# Fitting a nanobody to an FKBP-type isomerase

The FKBP-type peptidyl-prolyl cis-trans isomerase of *Marinagarivorans algicola* poses a problem of mixed chemistry. Aromatic and aliphatic side chains lie close to charged groups and loop backbone, so a binder must cover nonpolar surface without stranding polar groups away from water.

Target sequence: MTTHQYLLTLFGLIALTGCVSHPIANPTHQNQDAKTNLAFAEQYLAGVKLQPGTQVTDSGLAYRVLKTGYGCKPTADSDITIYYQAQLADGMKVVDSSYLRGRPDTYPLNQMIAAWREALPMMAEGSSWELYVPPHLAYGSQGAGRAIPPNAAMAFRIELLKAGTCAMQFKRG

Starting nanobody: QVQLQESGGGLVQPGGSLRLSCAASGSISGIKEIGWYRQPPGKQREWVATIDRDGDLDYADSVKGRFAISRDNAKNTVYLQMNDLKPEDTAVYYCNAFRGLMQSWGQGTQVTVSS

Co-folded model of the target and the binder:
């Protein structure tokens, strides 16, 4: 018992050794965020899948149809014209928005994230969808620049204004 | 579309240096950030360094103090100076440009640090 009090003094020295690897080590911001973000992403996607009206594809993409469209659907190689808002699911931080720019944007679909490459060909021109995107269908463990941290789940609102080169698949002479 | 071409990879001894270049061409207006990523043998691609439009820099902890990212706007080229190279720096190094939500990737350049 008396050595216990002396061991408390030695315990302080051991704690200093143990603390060197954790509090002083400043692991890359992306590595710490990667673990935390993955856990949050799994919880977020599990929650949205329980909401009424949410549909889930085999890839794990979740979505909700906000407005039905009647035009043609994009192909994998279409240049799509859209209004959109992109948010991190954690805190719903807006990372990009065509609404804030006040105009639509046109993108080559085959250069976008996997979630868009899957969802847009299912969307008719004139439709609006809300996407709930696990990290592996967005920017994955790498993230994208400063705006998208590692393993971030994302949410998108997309209004499809022009489906692009769908004419070869949906137009009849 | 943005095209990215990496160069400057090669074989180097531990403690040595290499300078990678990433030349950007095409629709480079609107690029928010250019970054370096690397893929070590048998591992996932990992972030290394980023320079944004304002010139703000960021580095992975594993390379801080050894690597330096810089930009030459006249040549539309981003550089990665890699000093004090270690065997664990062996990887294919990729350049990446982030524009809107679109990413563009280069073909990669091999860096090998001999043991």

All structures and binding effects described here come from computation, and none from experiment. Residues are numbered sequentially along each chain, without an antibody scheme. Edits always refer to the binder, and each mutant is compared with the parent sequence, the best design so far. The starting nanobody has no reliably modelled position on the target.

## Position 98 and the CDR3 loop

The first mutant combines L57K in CDR2 with F98H and S104H in CDR3, where no contacts can yet be assigned. It is predicted to bind worse. Its placement is also uncertain, leaving no structural explanation.

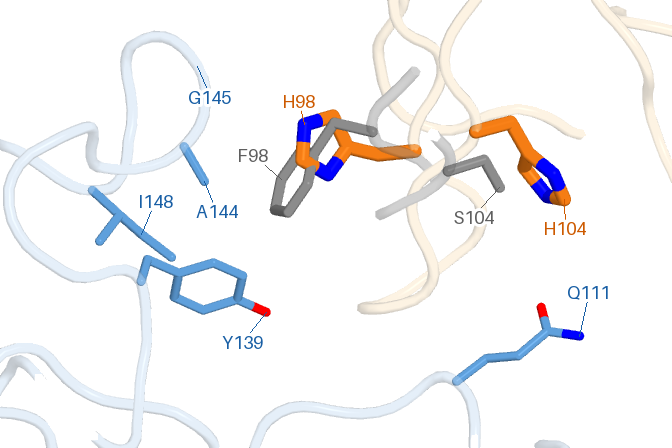
F98H and S104H near target Y139, A144 and I148, with old side chains gray, new ones orange and target residues blue. Throughout, dashed lines are the polar contacts of just the one model drawn; the text follows the consensus of the predictions, so the two can differ.

F98L changes the same phenylalanine alone. This mutant is predicted to bind far better and becomes the parent sequence. A defined complex emerges, with binder L98 against target A144. A smaller, flexible hydrocarbon probably suits this loop better than a ring.

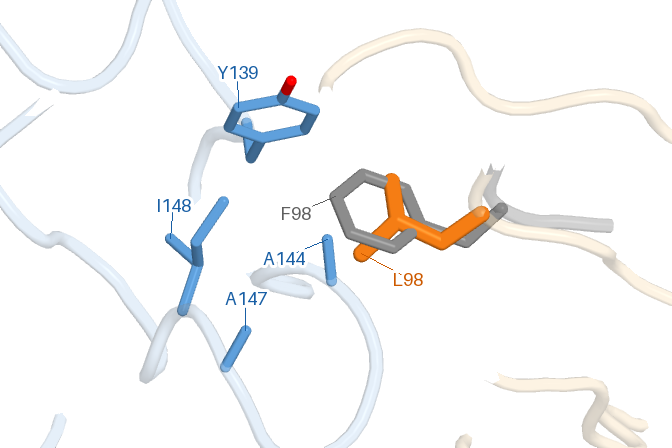
F98L beside target Y139, A144, A147 and I148.

L98N exchanges the leucine touching target A144 for an amide of similar size. The edit is predicted to be very damaging. The complex loses its definition, suggesting that nonpolar character matters here as well as size.

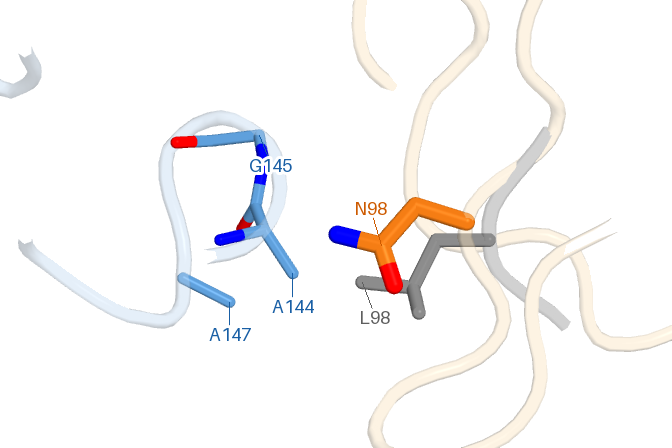
L98N, laid onto the parent sequence's pose, near target A144, G145 and A147.

## The charged rim and the aromatic pocket

K32E and D56Y alter two ion pairs. Binder K32 pairs with target D96 and hydrogen-bonds to the V95 backbone, while binder D56 pairs with target R146. Together the edits are predicted to be harmful. Y56 rests against the arginine, but E32 finds no lasting partner, perhaps because the target aspartate repels it.

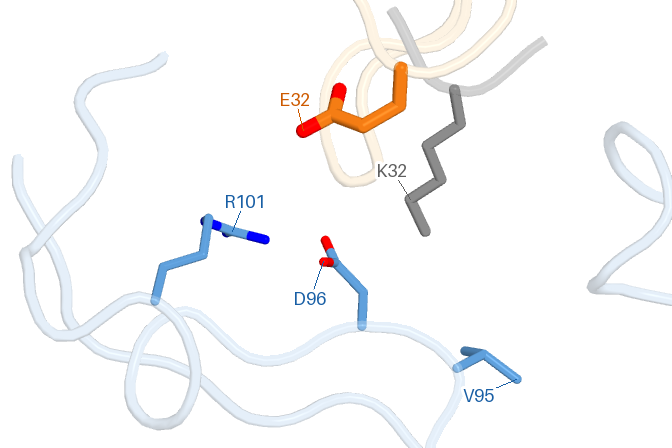
K32E with target V95, D96 and R101.

R99G, L101Y and M102F remodel CDR3. Binder R99 grazes target Y107, and M102 lies against target P108, Q111 and M112. Binder L101 occupies the target pocket of Y84, A86, D96, W116 and F156, its backbone hydrogen-bonded to Y139. The mutant is predicted to bind far worse and cannot be placed reliably. Tyrosine may fit the pocket poorly, or glycine may loosen the loop.

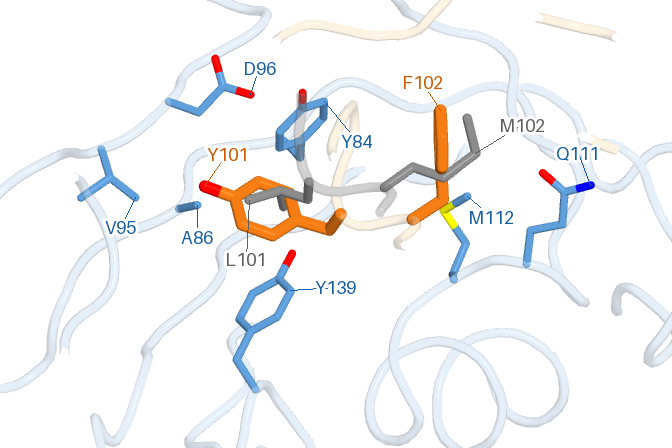
L101Y and M102F among target Y84, D96, M112 and Y139.

L98I changes the contact with target A144, while G100D replaces a glycine that brushes target Y84, D96 and Y107. The pair is predicted to be severely harmful. No dependable complex remains. A carboxylate near target D96 is a plausible cause, though isoleucine's branching may contribute.

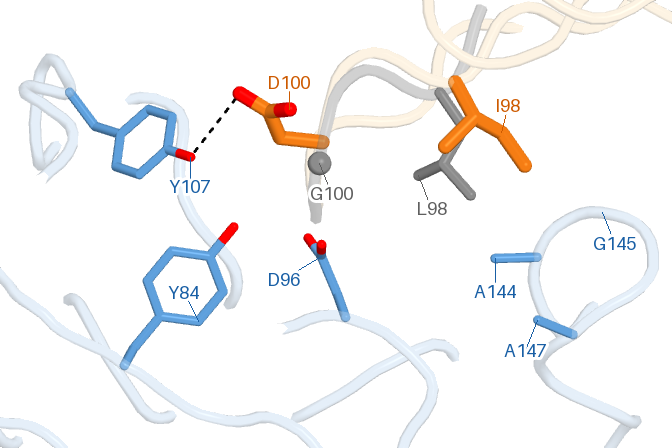
G100D and L98I near target Y84, D96, Y107 and A144.

K32N, L57I and Q103P replace, respectively, the lysine paired with target D96, a leucine without steady contacts, and a glutamine lying on target Y139 and A144. This mutant is predicted to bind worse. Binder N32 hydrogen-bonds to the aspartate, but P103 has no stable partner. The nanobody shifts, trading contacts along target G145 to A147 and bringing its R53 near target R101, so the cost may have several sources.

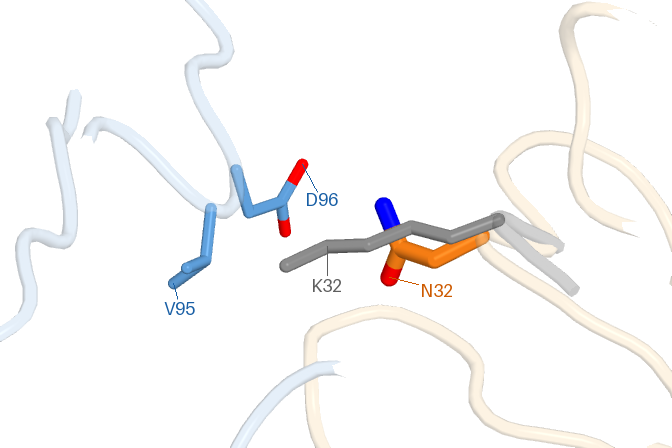
K32N beside target V95 and D96, with the old binder laid onto the new pose.

K32S and Q103Y revisit that lysine and glutamine, joined by T50Y at a threonine touching target R146. The combination is predicted to be highly damaging. Two added rings could crowd the interface, but without a trustworthy placement this is conjecture.

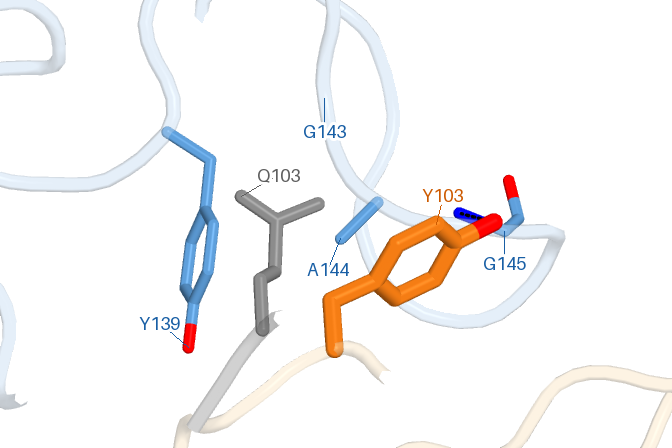
Q103Y near target Y139, G143, A144 and G145.

D52E and D56N alter two aspartates that form salt bridges with target R146. The edits are predicted to be harmless, with little change either way, and the parent sequence stays. Neither new residue keeps a steady contact. These bridges apparently contribute little, as is common when water competes for the charges.

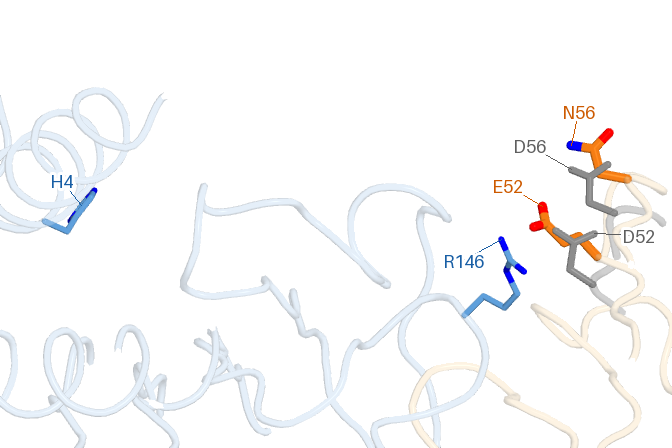
D52E and D56N with target H4 and R146.

## CDR1 and the tip of CDR3

K32V removes the lysine's polar links to target V95 and D96, and L101P replaces the pocket leucine. Predicted to bind better, this mutant becomes the parent sequence. Binder V32 contacts target D96, while P101 nestles against target Y84, Y107, M112 and W116 and retains the backbone bond to Y139. Binder S29 and E33 gain hydrogen bonds, although L98 leaves target A144. Proline may stiffen the loop and complement the aromatic walls, but its share cannot be separated from valine's.

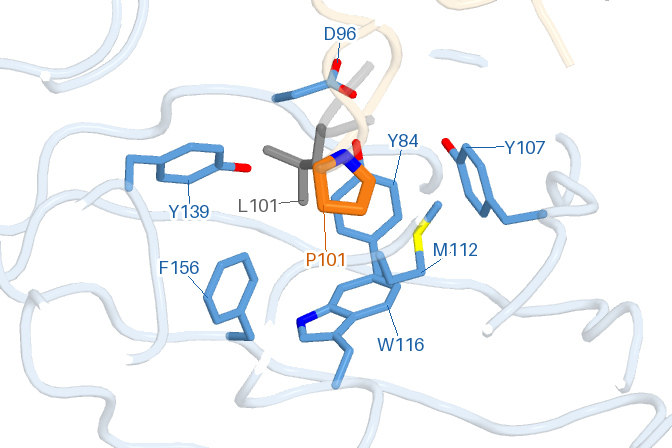
L101P among target Y84, Y107, M112, W116 and Y139.

G30D replaces a glycine skimming target D96 and R101, and M102F replaces the methionine on target P108, Q111 and M112. The pair is predicted to be advantageous and is carried forward. In a shifted pose, binder D30 touches target R101 and forms a salt bridge with R103. Binder F102 lies against target Y107 and M112, with a backbone bond to Y139, and binder L98 regains target A144. Charge matching and aromatic packing may both help. Evidently M102F, also present in an earlier rejected mutant, is acceptable in this setting.

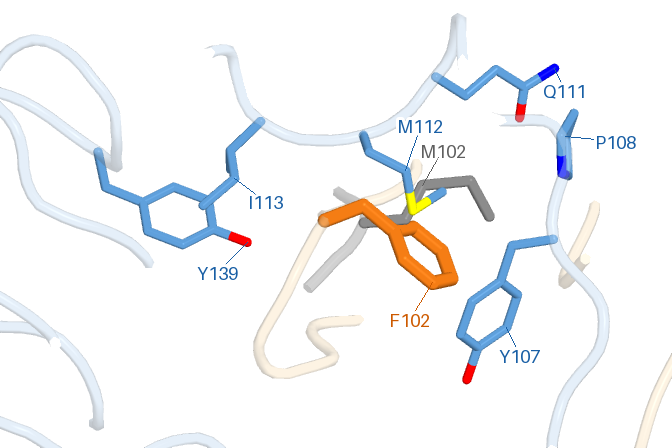
M102F beside target Y107, P108, Q111, M112 and Y139.

Y59H, L98E and G100R come next. Binder Y59 has no regular partner, L98 now touches target Y139, A144 and I148, and the G100 backbone hydrogen-bonds to target D96 and Y139. The mutant is predicted to bind much worse, and its position becomes uncertain. Glutamate probably suits the nonpolar patch poorly, and arginine may overfill the pocket entrance.

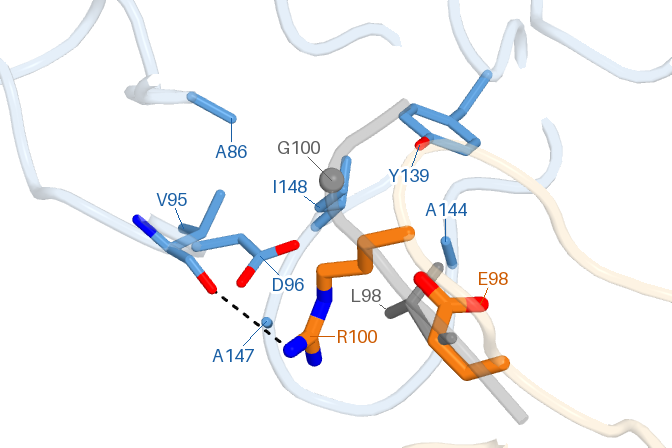
G100R and L98E near target D96, Y139, A144 and I148.

I31L changes a residue without steady contacts, R99Q removes a positive charge near target R101 and R103, and G100A adds a methyl group beside target D96. This set is predicted to be helpful and enters the parent sequence. Binder Q99 hydrogen-bonds to the aspartate and A100 rests against it, both keeping backbone bonds to target Y139. Binder L31 remains unengaged. Reduced repulsion and closer packing are likely reasons, though neither is tested alone.

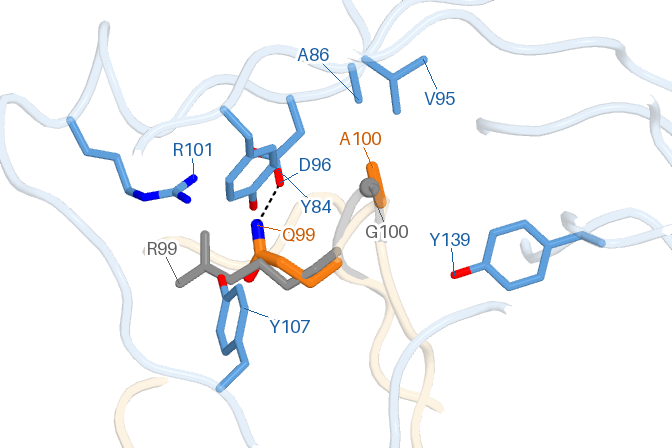
G100A and R99Q with target Y84, D96, R101 and Y139.

V32Q and Q99W replace the valine lying on target V95 and D96 and the glutamine bonded to that aspartate. They are predicted to be strongly damaging. Binder Q32 bonds to the target V95 backbone, while W99 retains only its backbone bond to target Y139. The lost contacts with target D96 may account for the decline.

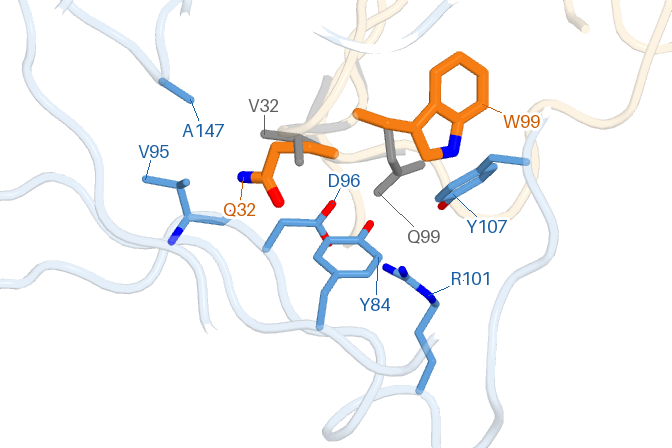
Q99W and V32Q near target V95, D96, R101 and Y107.

Q99G removes the same glutamine side chain, and F102Y adds a hydroxyl to the ring against target Y107 and M112. The mutant is predicted to bind worse. Binder Y102 preserves the earlier contacts, whereas G99 loses its hydrogen bonds and only grazes target Y84 and D96, making glycine the likelier cause.

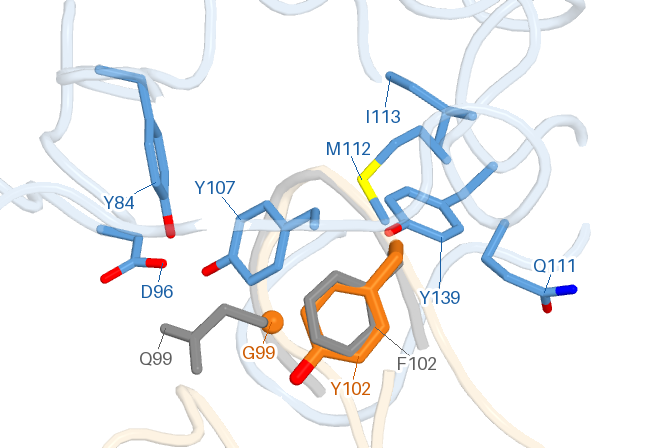
F102Y and Q99G among target Y84, D96, Y107, M112 and Y139.

## The assembled interface

The best design carries G30D, I31L, K32V, F98L, R99Q, G100A, L101P and M102F. It is predicted to bind far better than the starting nanobody, with a confidently modelled interface.

Final sequence: QVQLQESGGGLVQPGGSLRLSCAASGSISDLVEIGWYRQPPGKQREWVATIDRDGDLDYADSVKGRFAISRDNAKNTVYLQMNDLKPEDTAVYYCNALQAPFQSWGQGTQVTVSS

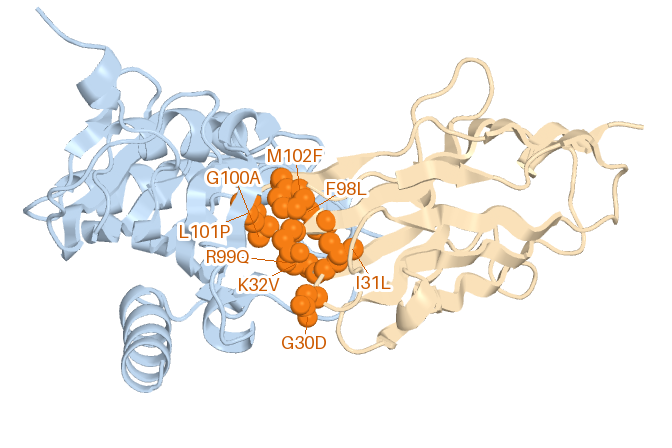
The final complex, with the target pale blue, the binder pale orange and side chains that differ from the start as orange spheres.

The predictions favor an interface centered on CDR3. Leucine at binder position 98, against target A144 and I148, has the clearest support. Grouped edits point to a neutral hydrogen-bonding side chain at 99, a small one at 100, proline in the aromatic pocket at 101 and phenylalanine at 102, with the loop backbone bonded to target Y139.

At the rim, they favor an acid at binder position 30 facing target R103, and valine at 32 against target V95 and D96. Binder E33, Y37, W47 and T50 hold the target loop around R146, where salt bridges appear dispensable. The predictions disfavor polar or aromatic residues at binder position 98 and, less certainly because other edits accompany them, charge at 100, glycine or tryptophan at 99, and tyrosine at 101.